The target was a bacterial toxin of the BrnT family, the kind of protein that a cell keeps in check with a partner antitoxin. Its binding site poses a mixed chemical problem. Strands and a helix present a greasy surface of Phe37, Val44, Phe57, Leu59 and Phe73, but charged residues of both signs surround it: Asp8, Asp38, Asp55 and Glu75 on one side of the ledger, Arg45 and Arg99 on the other. A binder must bury oily side chains without stranding those charges.

The binder was a nanobody, whose three loops (CDR1, CDR2 and CDR3) do most of the contacting. Residues are numbered sequentially along each chain. All structures, contacts and binding outcomes described here were computed, not measured in a laboratory.

Target sequence: MVKQHWIDHAIFKWDEAKAESNRRKHGVGFEQAVSAFDDPCALVRYDAAHSQEEDRFHLLGMVGTTLVLLVVFTEQDVIRIISARKATRQEVRYYERHR

Starting nanobody sequence: EVQLVESGGGLVQAGDSLRLSCTASGRTSSPVGMAWFRQAPGKEREFVSVINTILGRTDYADSVRGRFSISADSAKNTVYLQMNSLKPEDTAVYYCAVRGTGSLSGGYRPSDYDHWGQGTQVTVSS

Computed backbone of the complex, before any changes:
């Protein structure tokens, strides 16, 4: 089942089975992952190694006041969330240094 | 190597419209953001407009807000600047720029950008 969500004019979609698997593995819901895109300081980079059929990106973004997530997503006409996890300590330092 | 080619500049009368285009080629990555800057004679390069290509968020310099509109066609790796109600003070060389990494809301400074076009002249006579 595909879920949809909107931020401004962007549409977010994901596979419900992937969301459930991600929640079990990482303790992070894809609804939380979408919230990281509301962080104006979120840092994005292109993942050339995995961008064969769709452009794949990584986002480091904060949810609430303390939680930084790493979100893997693709972008064509819609943003499709692939996975999400809590940022490592090193990734948090990188985020803080470049915000 | 990324190459940016601007087009659409020219000489127009005050009140006219122009549409600038900028096409990126030779890239192995998609940009996170694209922007237009301009430089009038004797002045420093200044921000005109930016688009975040992930969320489609746009922003504009106050001097052009409501008159200019930025858009992107990611399938063609192209960014556009629709310039309406042109004024003589809009006369400048217009540069497009692209960045491959960065924040979702940034991109207002020239130093934020990795690659630049050669520029296209826009001249608005009274």
């Amino acid at each position: 089942m595909v879920k949809q969500h909107w931020i401004d004019h962007a549409i977010f979609k994901w596979d419900e089975a992937k969301a459930e698997s991600n929640r079990r593995k990482h303790g992070v819901g894809f609804e939380q992952a979408v919230s990281a895109f509301d962080d104006p300081c979120a840092l994005v980079r292109y993942d050339a190694a995995h961008s064969q059929e769709e452009d794949r990106f990584h986002l480091l973004g904060m949810v609430g006041t303390t939680l930084v997530l790493l979100v893997v997503f693709t972008e064509q006409d819609v943003i499709r969330i692939i996975s999400a996890r809590k940022a490592t300590r090193q990734e948090v330092r990188y985020y803080e240094r470049h915000r | 190597e990324v190459q940016l080619v601007e087009s659409g500049g020219g000489l127009v009368q005050a009140g006219d419209s122009l549409r600038l285009s900028c096409t990126a080629s030779g890239r192995t990555s998609s940009p996170v953001g694209m922007a237009w800057f301009r430089q009038a004679p004797g002045k420093e390069r200044e921000f005109v407009s930016v688009i975040n290509t992930i969320l489609g968020r746009t922003d504009y310099a106050d001097s052009v807000r409501g008159r200019f509109s930025i858009s992107a066609d990611s399938a063609k790796n192209t960014v556009y600047l629709q310039m309406n109600s042109l004024k003589p003070e809009d006369t400048a060389v217009y540069y497009c720029a692209v960045r491959g990494t960065g924040s979702l809301s940034g991109g207002y400074r020239p130093s934020d950008y990795d690659h630049w076009g050669q520029g296209t002249q826009v001249t608005v006579s009274s």

In the starting model, CDR3 ran beside the target's Val44 strand, pairing backbone to backbone, and its Leu104 sat among Phe37, Ala42 and Val44. CDR2 placed Ile54 against Phe57 and Phe73, and Arg57 in a salt bridge with Asp8. CDR1 reached Tyr46 and Asp55 through Ser30.

### Round 1: T101Y

Mutant T101Y; target binding was predicted to be preserved, and the working design stayed as it was. Thr101, in CDR3, had packed on the target's Arg45, and Tyr101 did the same. The binder's Ser103 also gained a side-chain hydrogen bond to the backbone of Pro40. The ring added bulk but no charge to answer the arginine, which may be why little changed.

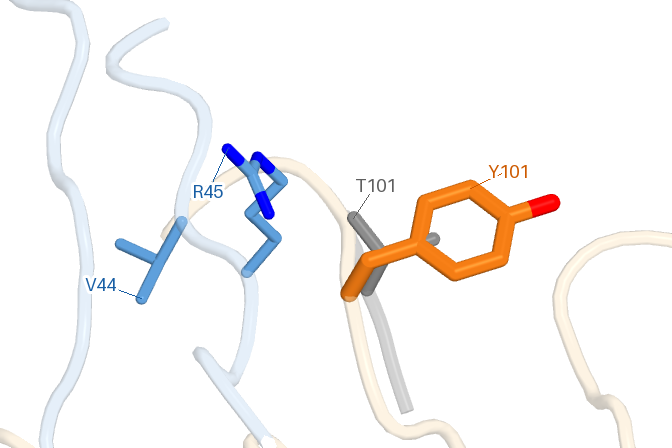
The T101Y mutation beside target residues Val44 and Arg45, with the old side chain in gray, the new one in orange and the target in blue. In every panel, a dashed line is a polar contact in that particular model; the discussion ignores those that don't recur across predictions.

### Round 2: T28S

The binder was changed by T28S. What followed for binding, by prediction, was no net effect, and the mutation was not kept. Thr28, in CDR1, lay at the margin of the site, just within reach of the target's Tyr46 and Ala48. Ser28 stayed near Tyr46 alone. Both side chains are small and carry a hydroxyl, so a similar result is unsurprising.

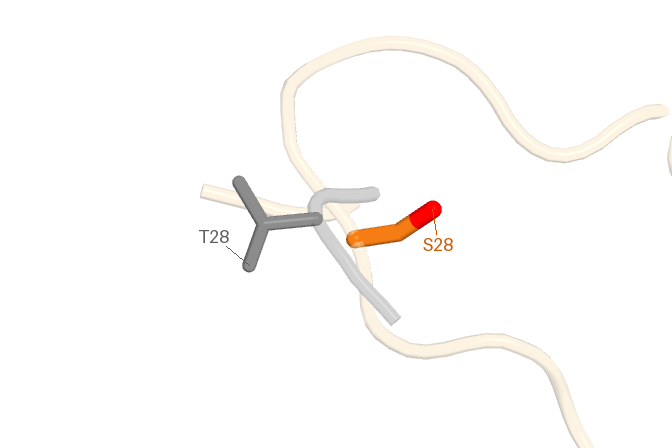
The T28S mutation in CDR1, where no target residue lies close enough to be drawn.

### Round 3: S29L and G102L

Relative to the working design, S29L with G102L was predicted to weaken the association with the target severely, and the pair was dropped. Ser29 had only grazed Tyr46, but Gly102 had held a backbone-to-backbone hydrogen bond with the target's Val44. With both leucines present, the model found no reliable placement for either residue. Bulk at position 102 may have disturbed the close strand pairing, though the two mutations were not separated.

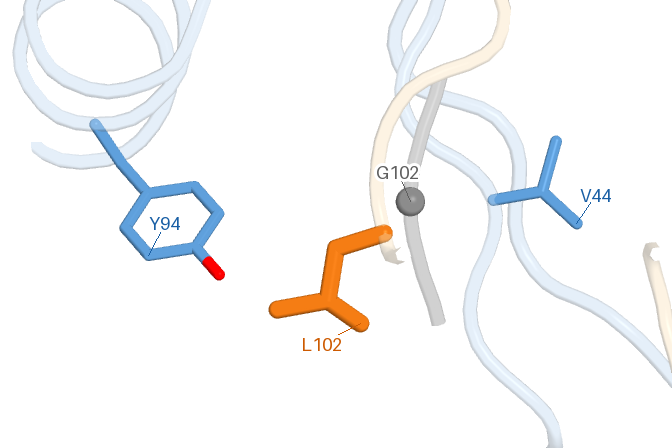
The G102L mutation in CDR3, near target residues Val44 and Tyr94.

### Round 4: I54V and R57H

Given I54V and R57H, the model would expect binding that is diminished, so the working design was left unchanged. Both residues belong to CDR2. Ile54 had packed on the target's Phe57 and Phe73, while Arg57 had packed on Asp8 and formed a salt bridge with it. Neither replacement was placed with confidence. Histidine is usually less fully charged than arginine, so a weaker answer to Asp8 is one plausible cause; the smaller valine could be another.

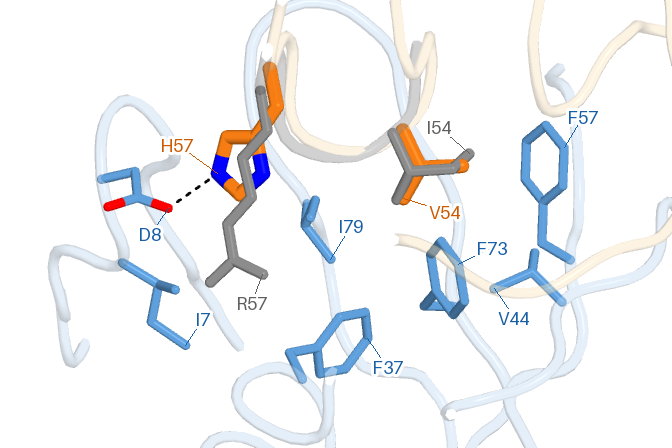
The I54V and R57H mutations in CDR2, among target residues Asp8, Val44, Phe57 and Phe73.

### Round 5: T28D and T101E

Mutant T28D with T101E; target binding was predicted to be enhanced, and both mutations were carried forward. Asp28 remained just in reach of Tyr46 and Ala48, as Thr28 had been. Glu101 still packed on the target's Arg45, now with a negative charge facing a positive one, which is the likeliest source of the gain. The two were never tested apart, however, and Arg57 lost its packing on Asp8.

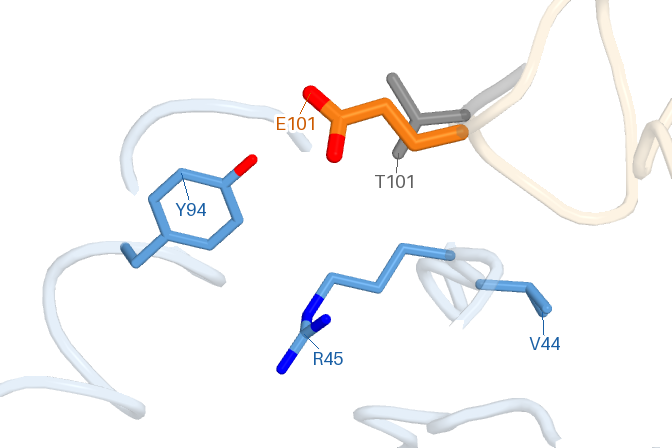
The T101E mutation in CDR3, near target residues Val44, Arg45 and Tyr94.

### Round 6: G100T

The binder was changed by G100T. The expected consequence for binding was no net effect, and Gly100 was retained. This CDR3 residue had made a backbone-to-backbone hydrogen bond with the target's Tyr46, and Thr100 made it too. Because that bond does not involve the side chain, a modest one could plausibly be added without cost.

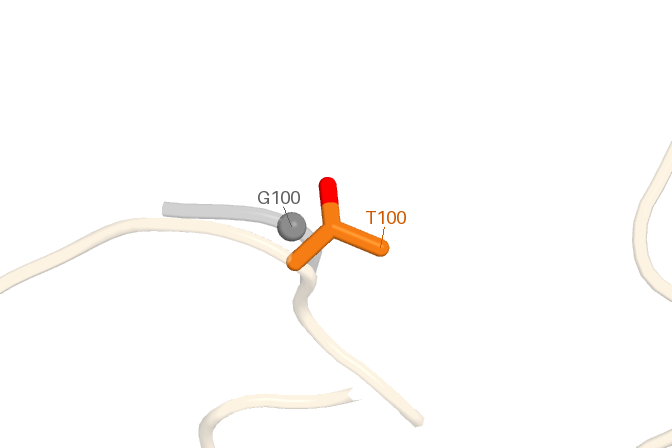
The G100T mutation in CDR3, with no target residue close enough to be drawn.

### Round 7: G100R

Relative to the working design, G100R was not predicted to alter the association with the target, and it was not adopted. Arg100 kept the backbone hydrogen bond with Tyr46 and also packed on that residue's side of the site. The extra contact brought no predicted benefit, perhaps because a long, flexible side chain gives up freedom when it settles on a surface.

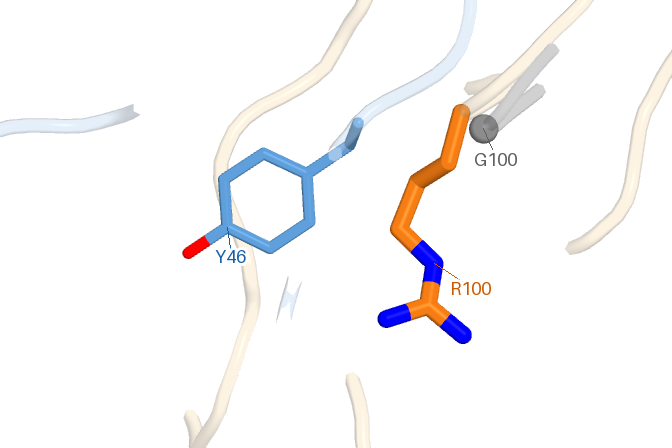
The G100R mutation in CDR3, beside target residue Tyr46.

### Round 8: V32M

Given V32M, the model would expect binding that is essentially unaltered, and Val32 stayed in place. In CDR1, Val32 had packed on the target's Val44 and Phe57; Met32 kept Val44 but lost Phe57. The binder's Leu104 also lost its packing on Phe37. Methionine is still a greasy side chain, which may have offset these losses.

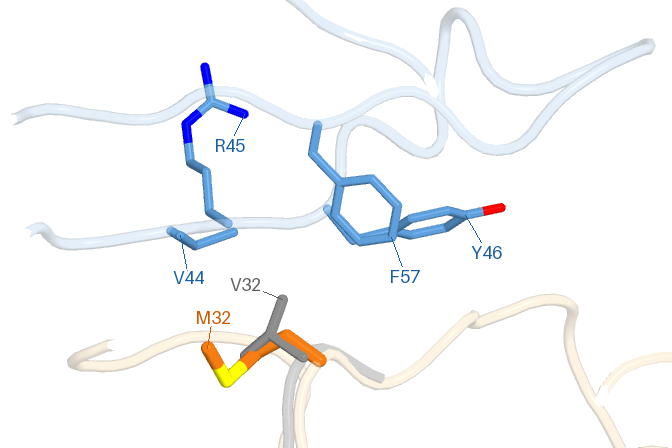
The V32M mutation in CDR1, near target residues Val44, Arg45, Tyr46 and Phe57.

### Round 9: L55K and R57Q

Mutant L55K with R57Q; target binding was predicted to be greatly diminished, and neither mutation was kept. In the working design, Leu55 lay close to the target's Ala10, Phe37 and Ile79, and Arg57 close to Ile7, all light contacts. The model could not place the mutated loop dependably. A charged lysine suits such oily neighbors poorly, but the loss of arginine may have contributed as well.

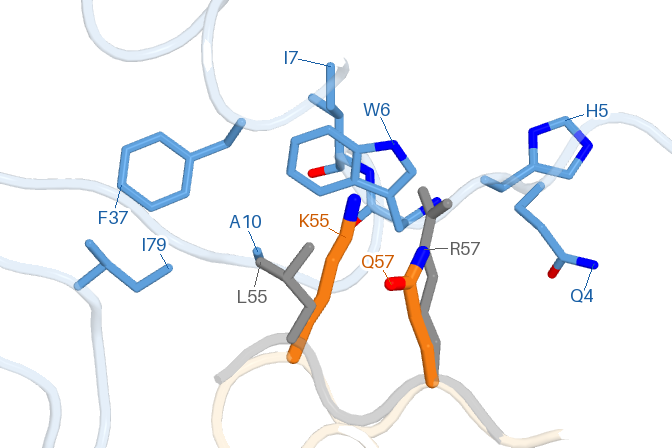
The L55K and R57Q mutations laid onto the earlier design's pose, near target residues Ile7, Ala10, Phe37 and Ile79.

### Round 10: R27N and S30A

The binder was changed by R27N and S30A. For binding, the prediction was no net effect, and the working design stood. Arg27 had no steady contact with the target, nor did Asn27. Ser30 had packed on Tyr46 and Asp55 and hydrogen-bonded to Asp55. Ala30 lost that bond but packed on Phe57 as well, while the binder's Ser29 came to rest on Tyr46. The added nonpolar contact may have compensated for the missing hydroxyl.

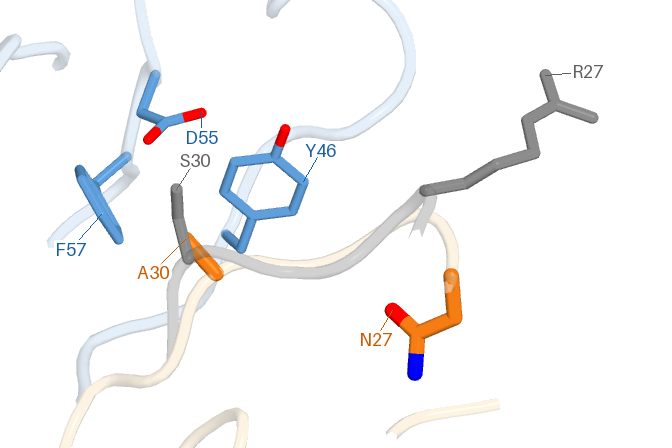
The R27N and S30A mutations in CDR1, near target residues Tyr46, Asp55 and Phe57.

### Round 11: D28I

Relative to the working design, D28I was predicted to weaken the association with the target, so Asp28 was kept. Asp28 had sat lightly near Tyr46 and Ala48; Ile28 had no steady contact, although Ser29 gained packing on Tyr46. An oily side chain left without a partner at the rim is a plausible liability, but the contacts were too slight to settle the matter.

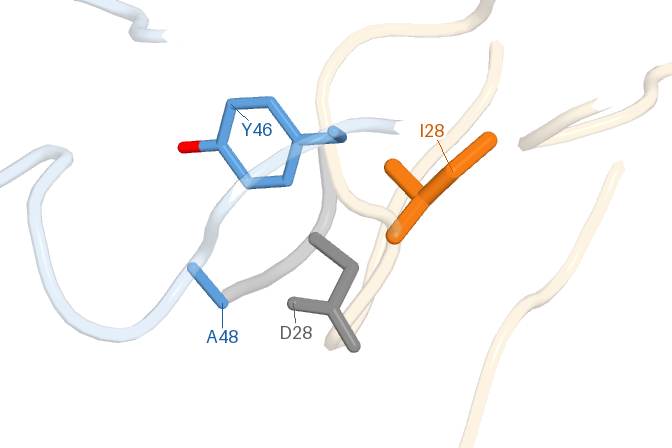
The D28I mutation in CDR1, near target residues Tyr46 and Ala48.

### Round 12: S30G and R57I

Given S30G and R57I, the model would expect binding that is far poorer, and both were set aside. Ser30 had packed on Tyr46 and Asp55, with a hydrogen bond to the latter, while Arg57 had lain near Ile7. Neither new residue received a trustworthy position. Isoleucine cannot supply the positive charge that arginine offers this acidic edge of the target, though the glycine may share the blame.

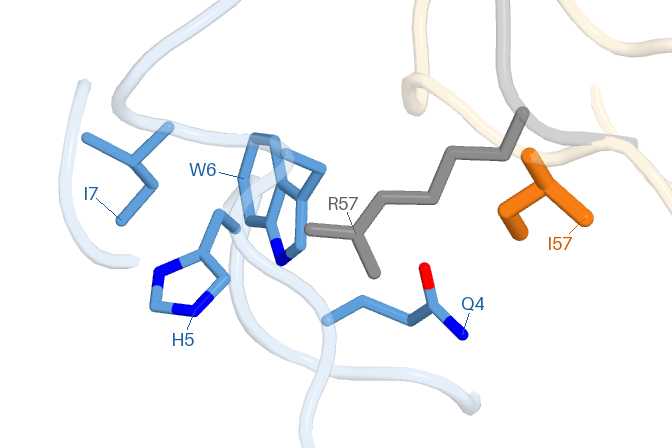
The R57I mutation laid onto the earlier design's pose, near target residues His5, Trp6 and Ile7.

### Round 13: I54L and G100L

Mutant I54L with G100L; target binding was predicted to be diminished, and the working design was unchanged. Leu54 kept Phe57 and Phe73 and added Val44 and Glu75. Leu100 lost the backbone hydrogen bond with Tyr46 and merely lay near it. Elsewhere, Leu55 gained a backbone-to-backbone hydrogen bond with His9, and Arg57 packed on Asp8. With so many contacts gained, the contact picture does not explain the decline.

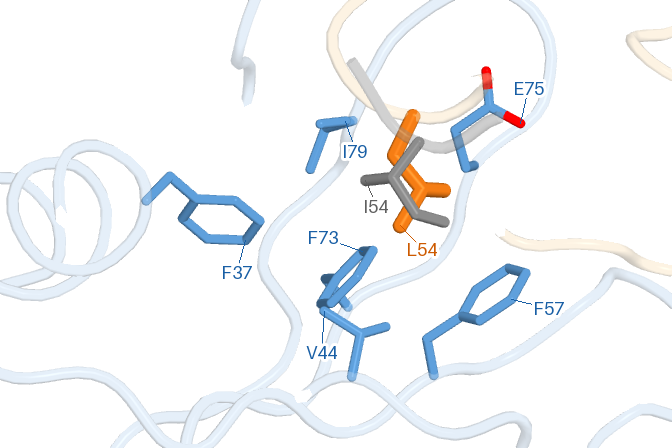
The I54L mutation in CDR2, among target residues Val44, Phe57, Phe73 and Glu75.

### Round 14: G100T and S103K

The binder was changed by G100T and S103K. What followed for binding, by prediction, was enhancement, and both mutations were carried forward. Thr100 sat near Val44, Arg45 and Tyr46 without the earlier backbone bond. Ser103 had only skimmed residues 40 to 43 of the target; Lys103 packed on Arg99 and hydrogen-bonded through its side chain to that residue's backbone. Ser29 gained Tyr46, Leu55 gained Phe12, and the binder's framework Lys76 formed a salt bridge with Glu75, while Ser105 lost its hydrogen bonds with Pro40. Since G100T alone had changed little, the gain points to the longer reach of Lys103, or to the pair together.

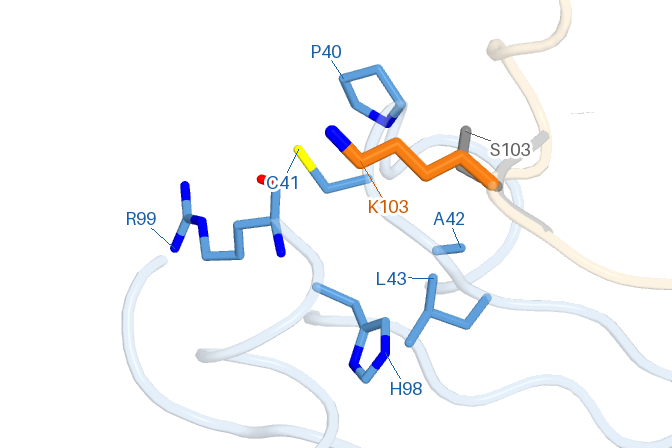
The S103K mutation in CDR3, near target residues Pro40, Cys41, His98 and Arg99.

### Round 15: G102N and K103V

Relative to the working design, G102N with K103V was predicted to weaken the association with the target drastically, and neither was kept. Gly102 had paired backbone to backbone with Val44, and Lys103 had held Arg99. Both arrangements lost their confident placement. Valine's side chain cannot form the hydrogen bond that lysine's did, which may explain part of the loss; the asparagine at 102 could explain the rest.

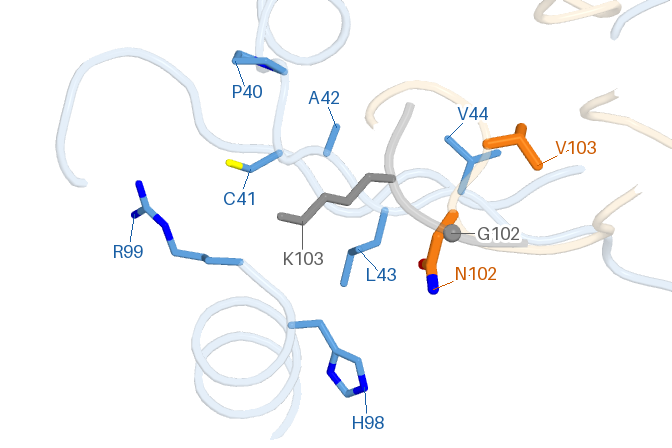
The G102N and K103V mutations laid onto the earlier design's pose, near target residues Val44, His98 and Arg99.

### Round 16: S105G

Given S105G, the model would expect binding that is improved, and the mutation was carried forward. Ser105 had packed on the target's Pro40; Gly105 instead formed a backbone-to-backbone hydrogen bond with it. Lys103 added a side-chain hydrogen bond to the backbone of His98, and Leu104 gained packing on Leu59, though Leu55 lost Phe12. Glycine's small size probably let the loop sit more favorably against Pro40.

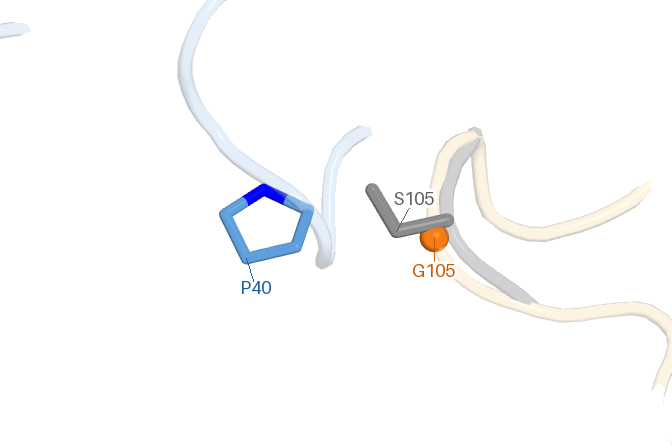
The S105G mutation in CDR3, beside target residue Pro40.

### The final design

The design from Round 16 was the best overall, with predicted binding far better than the starting nanobody's. It carried T28D, G100T, T101E, S103K and S105G.

Final nanobody sequence: EVQLVESGGGLVQAGDSLRLSCTASGRDSSPVGMAWFRQAPGKEREFVSVINTILGRTDYADSVRGRFSISADSAKNTVYLQMNSLKPEDTAVYYCAVRTEGKLGGGYRPSDYDHWGQGTQVTVSS

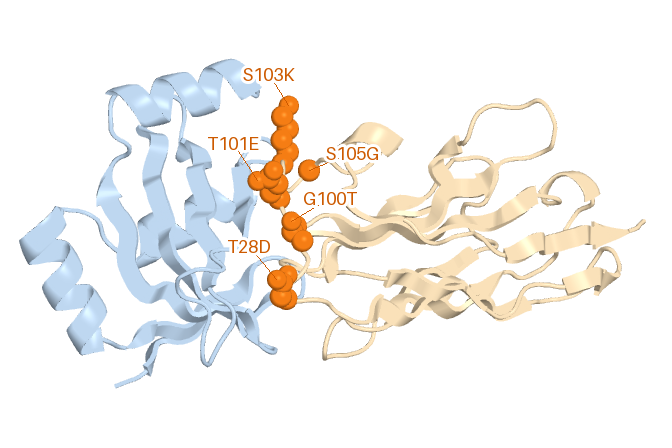
The whole final complex, with the target in pale blue, the binder in pale orange and the side chains that differ from the start as orange spheres.

### What this target wants from a binder

The predictions favor a CDR3 that pairs closely with the target's strand and places its charges with care. Position 102 should stay glycine: both replacements came with severe losses, though each had a companion mutation. Leu104, never varied, fills the greasy pocket formed by Phe37, Ala42, Val44 and Leu59. Glycine suits position 105, beside Pro40. An acid at 101 faces Arg45 and probably helps, whereas tyrosine there made no difference. A long side chain that can hydrogen-bond, such as lysine, appears to suit 103, where it reaches the backbone of His98 and Arg99. Position 100 tolerated threonine and arginine; leucine was tried only in a losing pair.

In CDR2, the predictions favor keeping Ile54 against Phe57 and Phe73, Leu55 near Phe37, and Arg57 near Asp8 and Asp38. Every departure at these positions accompanied a decline, but always in pairs, so no single residue's share is known. In CDR1, a greasy side chain at 32 suffices, and serine or alanine serves at 30. Position 28 accepts small polar or acidic residues and disfavors isoleucine. The things to avoid are bulk where backbones pair, charge among the oily residues, and the loss of positive charge beside the target's acids.